Mutating a nanobody against a DUF7709 domain-containing protein

The target was a DUF7709 domain-containing protein, with this sequence: MTKVAGLDQLSVINQKVVGEGEVLPQVVLKDGSQVQTGTVATMLHNIELYNVGQRGQIEEELKIAIPTLVKVGLFDLFQVDEWINGTNAGRTFVGLHAKAYLQQKEQENN

The starting nanobody, numbered sequentially along its chain, was: QVQLVESGGGLVQAGGSLRLSCAASGSLSSINAMGWYRQAPGKQRELVAAIISGGDITYADSVKGRFTLSRDNAKNTVYLQMNSLKPEDTAVYYCNVIRKRDYWGQGTQVTVSS

This is the structural model for those sequences.
């Protein structure tokens, strides 16, 4: 069982998108990776906040989510280059950091 | 760690040009993206241009055709050539490097007078 990077932080961060008292479980995927649920929903929420001008903590939360978003296959369905454009700033921010993360992971697997 | 040294800012008249440079130092074996953001007074920080490992470059729509980003891999340096400058380009320009995490420069002021 391998914790995906950012797991513990996401367990706190992702509570922002659910009601008080709701529990977002951590699950183990078929490949043995442990991930925090609610991460896609939280990314969408934080992209909206980014787009209306929030920076700092919002940027950190978006970056912390990247390893989990990659693990669950978000960028297999929606290639990172499709996210990088001049019109949606928050989506572009995620795309740039996801692409950088994927390139780093490729280097580590050589 | 990564240290970033920005230079090239200053005061310029509208229609003029400036070239910003950002040299990255430290352990640089896996820089994945380099580029520039800017923040005008009272506004949020916005992407200006970024170059990604592999050479792809993205520009903010507001600077396309006027700004050119380039990278010298041997020096781990990016350059932002800013032509046809407008007063709306007035901002602090921040170098950004993504390796495993973000690294930011201290910022260099660009002021474009009418």
């Amino acid at each position: 069982m391998t914790k995906v990077a950012g797991l513990d932080q996401l367990s706190v961060i992702n509570q922002k998108v659910v009601g008080e008292g709701e529990v977002l479980p951590q699950v183990v995927l078929k490949d043995g990776s442990q991930v925090q649920t609610g991460t896609v929903a939280t990314m969408l929420h934080n992209i909206e906040l980014y787009n209306v001008g929030q920076r700092g903590q919002i940027e950190e939360e978006l970056k912390i989510a990247i390893p989990t978003l990659v693990k669950v296959g978000l960028f297999d369905l929606f290639q990172v280059d499709e996210w990088i454009n001049g019109t949606n700033a928050g989506r572009t921010f995620v795309g740039l950091h996801a692409k950088a993360y994927l390139q780093q992971k490729e280097q580590e697997n050589n | 760690q990564v240290q970033l040294v920005e230079s090239g800012g200053g005061l310029v008249q509208a229609g003029g040009s400036l070239r910003l440079s950002c040299a990255a130092s430290g352990s640089l074996s896996s820089i994945n993206a380099m580029g520039w953001y800017r923040q005008a007074p009272g506004k949020q920080r916005e992407l200006v241009a970024a170059i990604i490992s592999g050479g792809d470059i993205t520009y903010a729509d507001s600077v396309k055709g006027r700004f050119t980003l380039s990278r010298d891999n041997a020096k781990n340096t990016v350059y932002l050539q800013m032509n046809s400058l407008k007063p709306e380009d007035t901002a602090v320009y921040y170098c950004n490097v993504i390796r495993k995490r973000d690294y930011w420069g201290q910022g260099t002021q660009v002021t474009v007078s009418s």

All structures and outcomes here are computed predictions, and none has been measured in the laboratory.

The first mutant had methionine in place of Ile98, a CDR3 residue that packed against the target's His97 and Ala100. The modelled interface deteriorated, and the starting design remained the parent sequence. No reliable pose emerged; perhaps flexible methionine fitted this helical surface less snugly than branched isoleucine.

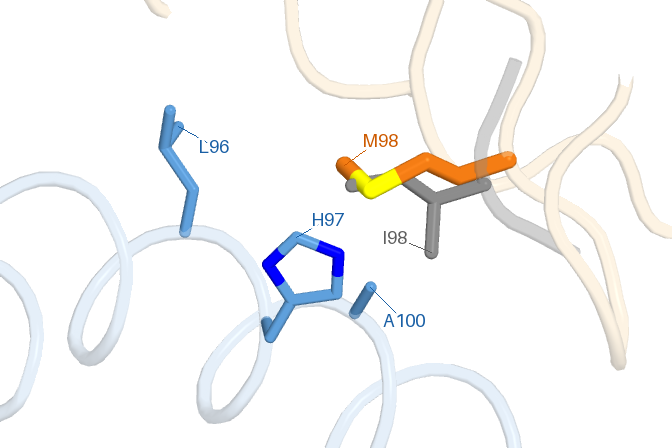
Methionine in place of Ile98 near target Leu96, His97 and Ala100, with the old side chain gray, the new one orange and the target blue. The close-ups each come from a single predicted structure, whose polar contacts are dashed; the text goes by what most predictions agree on, which may be fewer bonds.

Next came arginine in place of Asn32, leucine in place of Tyr59 and alanine in place of Asp102. Asn32 had rested on target Ala100, Tyr59 had grazed Gly86, and Asp102 had formed a salt bridge with Lys63 and a hydrogen bond with His97. This was a much poorer predicted binder and was discarded. Its placement was uncertain, with the removal of Asp102's charge one plausible cause.

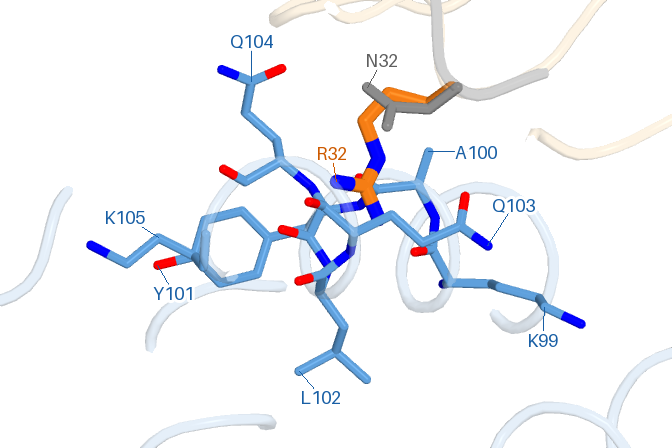
Arginine in place of Asn32 near target Lys99, Ala100 and Gln103.

Another mutant carried threonine in place of Ser29, isoleucine in place of Ala33 and arginine in place of Lys100. The first two, in CDR1, had lacked steady contacts, while Lys100 had lain against target Gln104 and paired with Glu108. The modelled interface improved greatly, making this the parent sequence. Ile33 packed on the target's Leu96, Lys99 and Ala100, and the nanobody's Ser53 gained a hydrogen bond to Gln103. Arg100 kept the Gln104 contact without the salt bridge, and Thr29 stayed free. Filling a hydrophobic gap beside the helix probably helped, though the mutations were not separated.

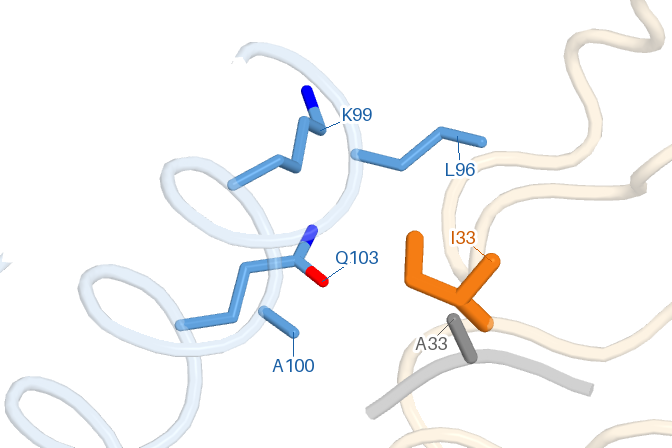
Isoleucine in place of Ala33 near target Leu96, Lys99, Ala100 and Gln103.

Serine in place of Asn32 was then combined with tyrosine in place of Ile98 and glycine in place of Asp102. Asn32 now had no steady partner, Ile98 covered target Leu96, His97 and Ala100, and Asp102 bonded to Lys63 and His97. Computed to be highly unfavorable, the set was dropped. No dependable pose was found; a crowding aromatic ring or the missing salt bridge could have been responsible.

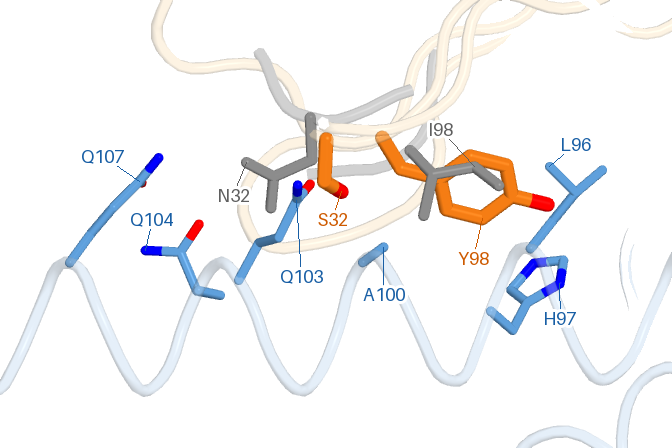
Tyrosine in place of Ile98 and serine in place of Asn32 near target Leu96, His97, Ala100 and Gln104.

Arginine was tried in place of Asp56, a CDR2 residue without steady contacts in the parent sequence. The mutation was predicted to boost binding and was kept. Arg56 hydrogen-bonded to the backbone of target Asp81 and Ile84 and packed on Ile84, while the nanobody's Asp61 gained a hydrogen bond to Thr87. Arginine can reach and donate to backbone carbonyls, and its positive charge likely suited the acidic Asp81 better.

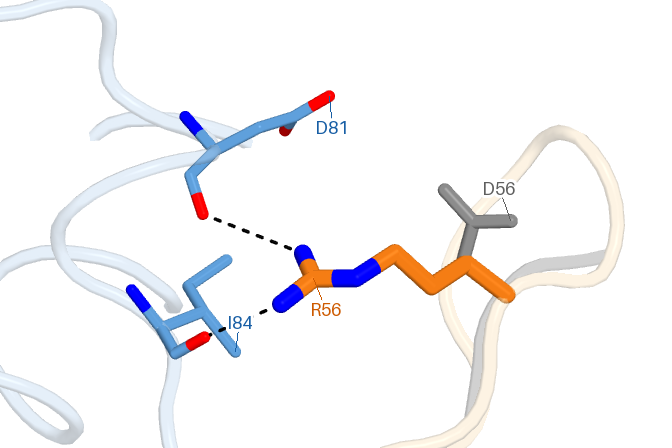
Arginine in place of Asp56 near target Asp81 and Ile84.

The following mutant had leucine in place of both Ile31 and Ile52, valine in place of Thr58 and serine in place of Arg99. Ile31 had made no steady contact, Ile52 had touched target Ile84 and Lys99, Thr58 had rested on Ile84, and Arg99 had only brushed Ala100 and Gln104. It was a better predicted binder and became the parent sequence.

Leu31 packed on target Gln103 and made a backbone hydrogen bond to Gln104, which Thr29 now also bonded to and packed against. Val58 covered target Ile84 and Asn85, Leu52 retained only Lys99, and Ser99 remained marginal. Closer seating of CDR1 may have outweighed the loss of the nanobody's Ala50 contact with Leu96 and its Asp102 hydrogen bond to His97, but no single mutation could be credited.

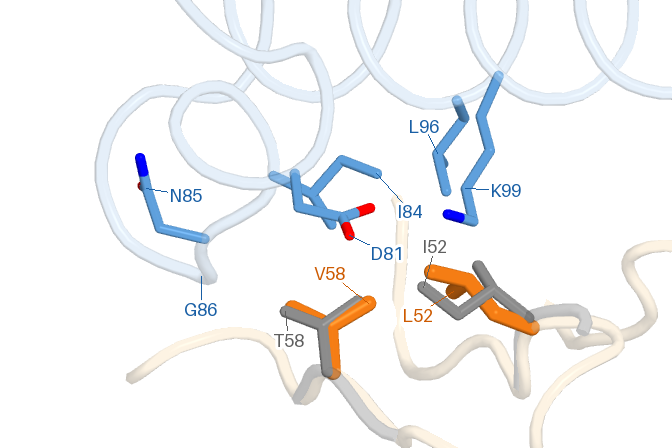
Leucine in place of Ile52 and valine in place of Thr58 near target Ile84, Asn85 and Lys99.

Serine in place of Thr29, asparagine in place of Ser99 and glutamine in place of Arg100 altered residues that all met target Gln104, Ser99 only faintly. The modelled interface deteriorated sharply, so the parent sequence stood. The nanobody docked differently, with Ser29 free, Asn99 making a backbone hydrogen bond to target Arg55, and Gln100 skimming Gly53 and Arg55. Weakening the contacts around Gln104 may have released the earlier pose.

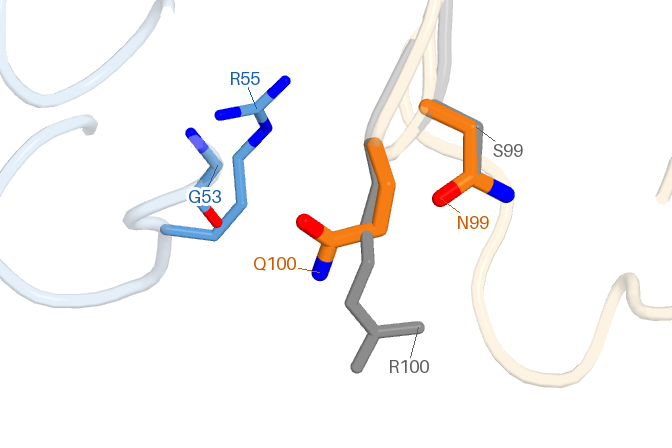
Glutamine in place of Arg100 and asparagine in place of Ser99 near target Gly53 and Arg55.

Lysine in place of Arg100 restored the starting residue at a position that packed on target Gln104. Predicted binding was essentially unchanged, and arginine stayed. Lysine made the same contact, suggesting that either long, basic side chain served and that arginine had contributed little to the earlier gain.

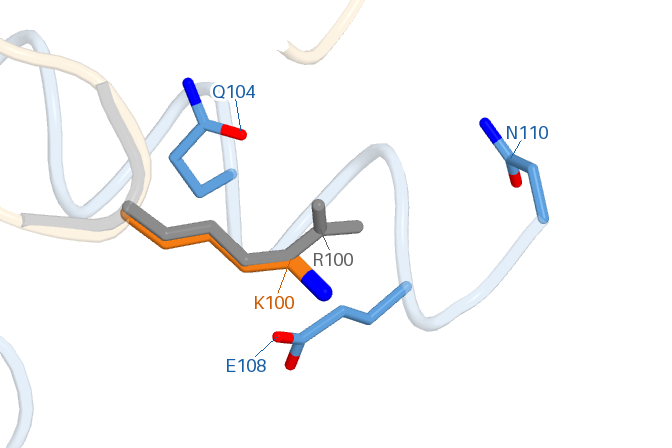
Lysine in place of Arg100 near target Gln104, Glu108 and Asn110.

Valine in place of Ile33 came with phenylalanine in place of Leu52 and threonine in place of Ser99. Ile33 had spanned target Leu96, Lys99 and Ala100, Leu52 had touched Lys99, and Ser99 had brushed Ala100 and Gln104. The mutant was a far poorer predicted binder and was rejected. Val33 reached only Ala100, Thr99 stayed marginal, and Thr29 no longer packed on Gln104. Phe52 added target Ile84 and Leu96, and the framework gained contacts with Leu96 and Gly86, but these apparently could not compensate.

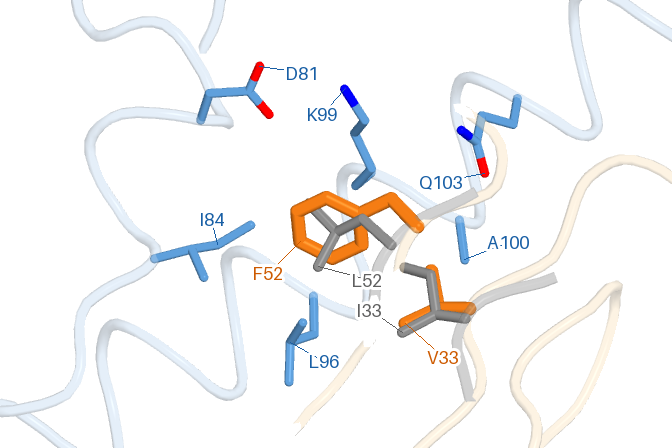
Phenylalanine in place of Leu52 and valine in place of Ile33 near target Ile84, Leu96, Lys99 and Ala100.

The next mutations were glutamate in place of Ser30, aspartate in place of Ser99 and isoleucine in place of Arg100. Ser30 had hydrogen-bonded to target Gln107, and the others had bordered Gln104. They were predicted to diminish binding severely and were not retained. The pose shifted, none of the new residues held a contact, and Thr29 and Leu31 lost Gln104. The added negative charge may have been unwelcome near the target's acidic C-terminal end.

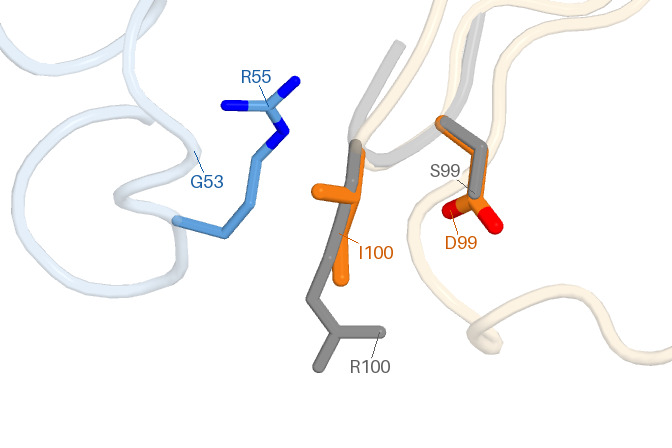
Isoleucine in place of Arg100 and aspartate in place of Ser99, shown with target Gly53 and Arg55.

Threonine was put in place of Tyr59, a CDR2 residue that grazed target Gly86. The change was computed to be neutral, and tyrosine stayed. Threonine grazed the same glycine, so the aromatic ring seemed to add little.

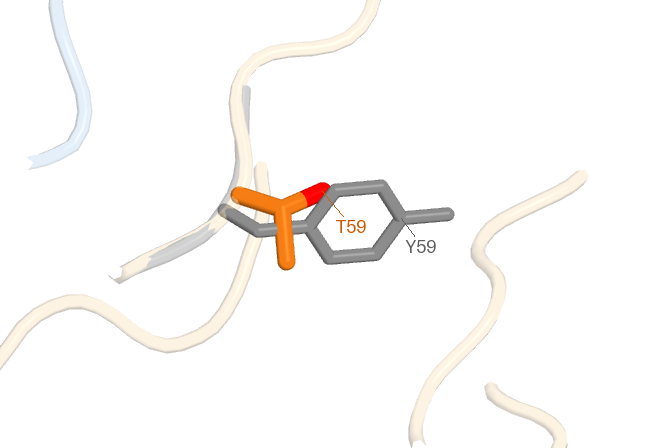
Threonine in place of Tyr59, with no target residue close enough to be drawn.

Methionine in place of Leu31 altered the residue lying against target Gln103 and bonded through the backbone to Gln104. The modelled interface deteriorated markedly, and leucine was kept. The nanobody took another pose, with Met31 barely reaching target Glu59. Leucine's shape may have helped seat CDR1, although the contacts did not explain so large an effect.

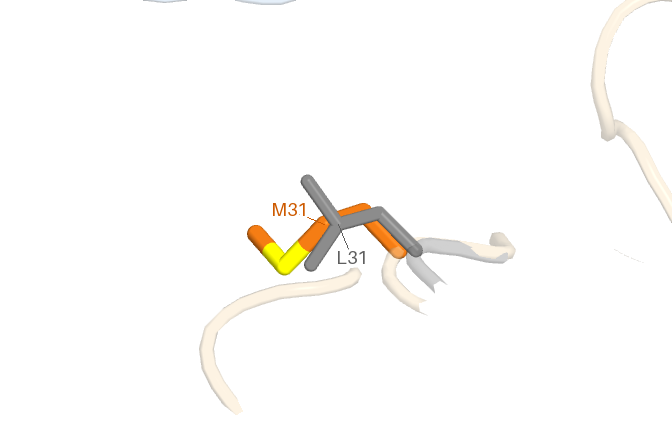
Methionine in place of Leu31, with no target residue near enough to be shown.

A further mutant had histidine in place of Leu31, leucine in place of Ile33 and threonine in place of Ser53. Leu31 and Ser53 had both engaged target Gln103, and Ile33 had covered Leu96, Lys99 and Ala100. Computed to be strongly unfavorable, it was set aside. In a different pose, His31 packed on target Arg55 and bonded to Glu59, Leu33 met Phe93, and Thr53 skimmed Glu59. These contacts seemed a poor exchange for the earlier fit along the helix.

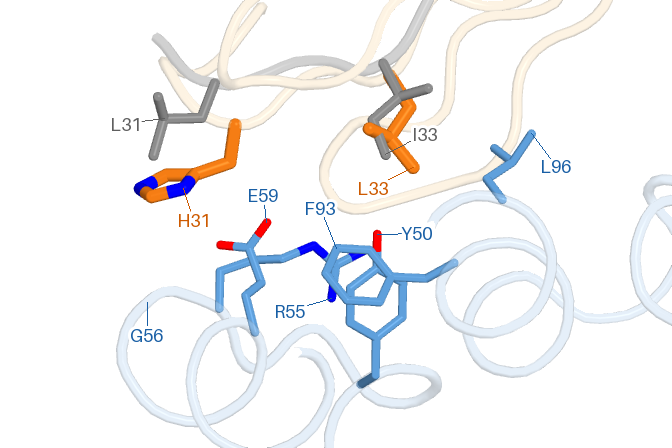
Histidine in place of Leu31 and leucine in place of Ile33 near target Arg55, Glu59 and Phe93.

Alanine in place of Ser30, leucine in place of Ile33 and serine in place of Leu52 followed. The old residues had bonded to target Gln107, covered the Leu96 patch and touched Lys99, respectively. This much poorer predicted binder was not carried forward. It had no trustworthy pose, possibly because a hydrogen bond and hydrophobic packing were disturbed together.

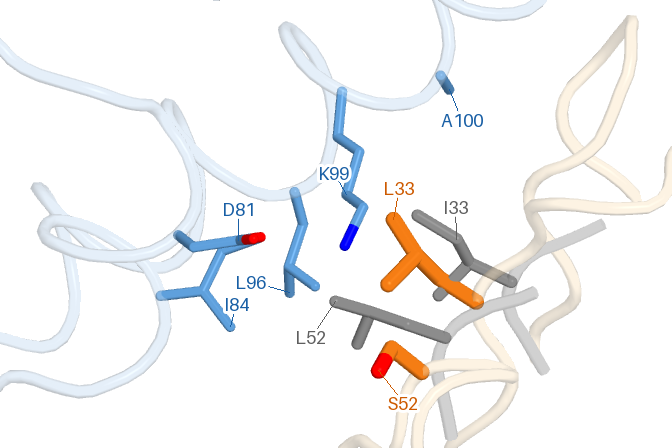
Leucine in place of Ile33 and serine in place of Leu52 near target Ile84, Leu96, Lys99 and Ala100.

Glutamine was then tried in place of Leu52, which packed on target Lys99. The modelled interface held about level, and leucine stayed. Gln52 kept the packing and added a hydrogen bond to Lys99, while Ala50 regained target Leu96. However, Ser30 lost its bond to Gln107, and Arg56 traded its Asp81 backbone bond and Ile84 packing for packing on Asp81. Gains and losses appeared to cancel.

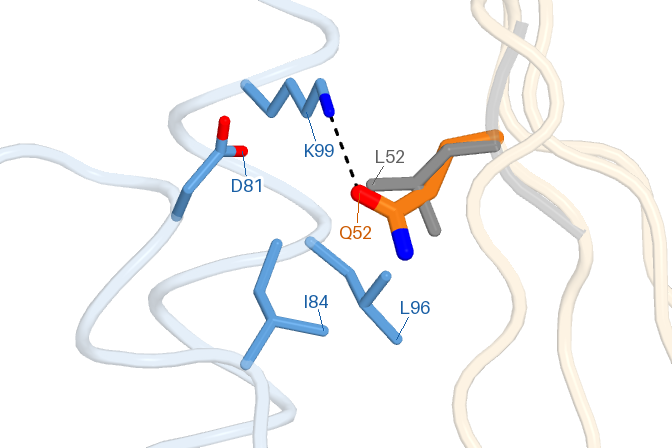
Glutamine in place of Leu52 near target Asp81, Ile84, Leu96 and Lys99.

Another combination put tyrosine in place of Ser30, alanine in place of Ser53, threonine in place of Ser99 and leucine in place of Asp102. Ser30 and Ser53 had bonded to target Gln107 and Gln103, Ser99 had been marginal, and Asp102 had paired with Lys63. It was predicted to diminish binding greatly and was discarded. The nanobody reoriented, leaving Tyr30 and Ala53 free, Thr99 backbone-bonded to target Arg55, and Leu102 on Gly86 and Ala89. Removing several polar anchors at once was the likely cause.

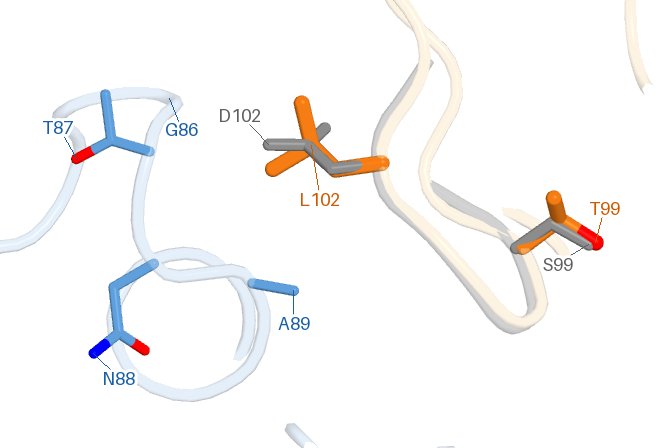
Leucine in place of Asp102 and threonine in place of Ser99, shown with target Gly86, Thr87, Asn88 and Ala89.

Arginine in place of both Ser53 and Asp102 was paired with glycine in place of Arg100. These positions had engaged target Gln103, Lys63 and Gln104, respectively. The modelled interface deteriorated badly, leaving the parent sequence in place. No convincing pose formed, and repulsion between Arg102 and the target's Lys63 may have contributed.

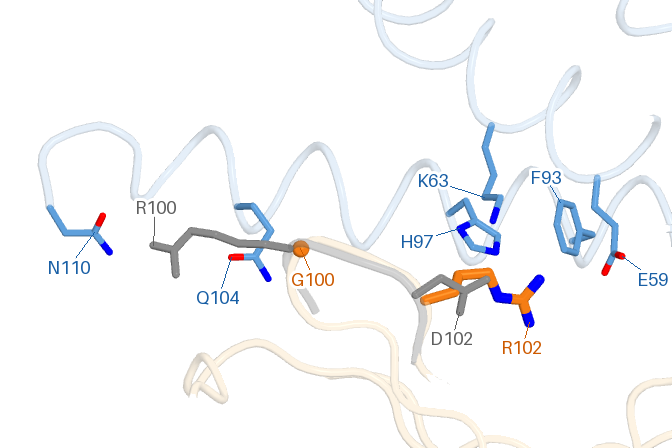
Arginine in place of Asp102 and glycine in place of Arg100 near target Glu59, Lys63, His97 and Gln104.

Serine in place of both Thr29 and Leu31 was joined by aspartate in place of Asn32 and glycine in place of Arg101. Thr29 and Leu31 had held target Gln104, Leu31 also touching Gln103, while the other two had lacked steady contacts. The mutant was a poorer predicted binder and was dropped. In its different pose, Ser31 grazed target Glu59 and the other new residues were free. The small serines probably offered too little surface to hold CDR1 in position.

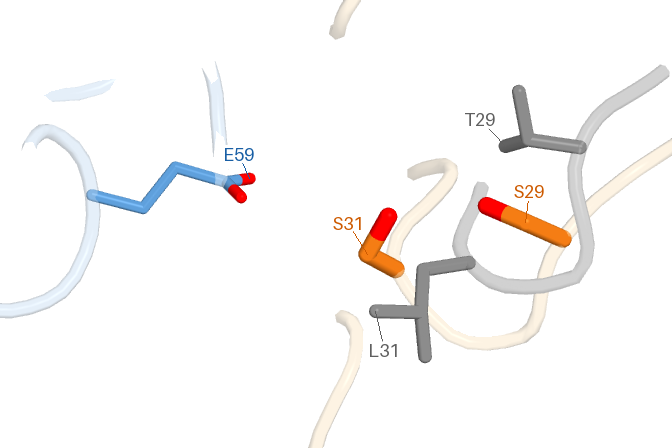
Serine in place of both Leu31 and Thr29, shown with target Glu59.

The best design carried Thr29, Leu31, Ile33, Leu52, Arg56, Val58, Ser99 and Arg100. It had a confidently modelled interface and was a far better predicted binder than the start. Its sequence was: QVQLVESGGGLVQAGGSLRLSCAASGSLTSLNIMGWYRQAPGKQRELVAAILSGGRIVYADSVKGRFTLSRDNAKNTVYLQMNSLKPEDTAVYYCNVISRRDYWGQGTQVTVSS

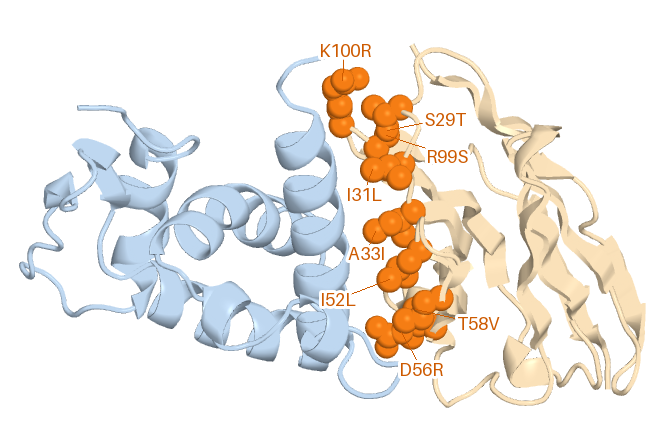
The final complex, with the target pale blue, the nanobody pale orange and the side chains that differ from the start as orange spheres.

The predictions favored branched hydrophobic residues, the nanobody's Ile33 and Ile98, on the target's helical patch of Leu96, His97, Lys99 and Ala100. Farther along, the target's Gln103, Gln104 and Gln107 suited Leu31 and the small hydroxyl-bearing Thr29, Ser30 and Ser53, with arginine or lysine at nanobody position 100. Around target Asp81, Ile84 and Asn85, the favored design offered Arg56 as a long hydrogen-bond donor and Val58 for packing. It also kept Asp102 opposite target Lys63, framework Arg45 opposite Glu59, and framework Asp61 bonded to Gly86 and Thr87.

Nanobody position 52 tolerated glutamine and position 59 threonine. The predictions disfavored methionine at 31 or 98, even as lone mutations. Combinations that replaced Ile33, removed the charge of Asp102 or stripped the contacts with the target's glutamines also fared poorly, though the blame within each remained uncertain.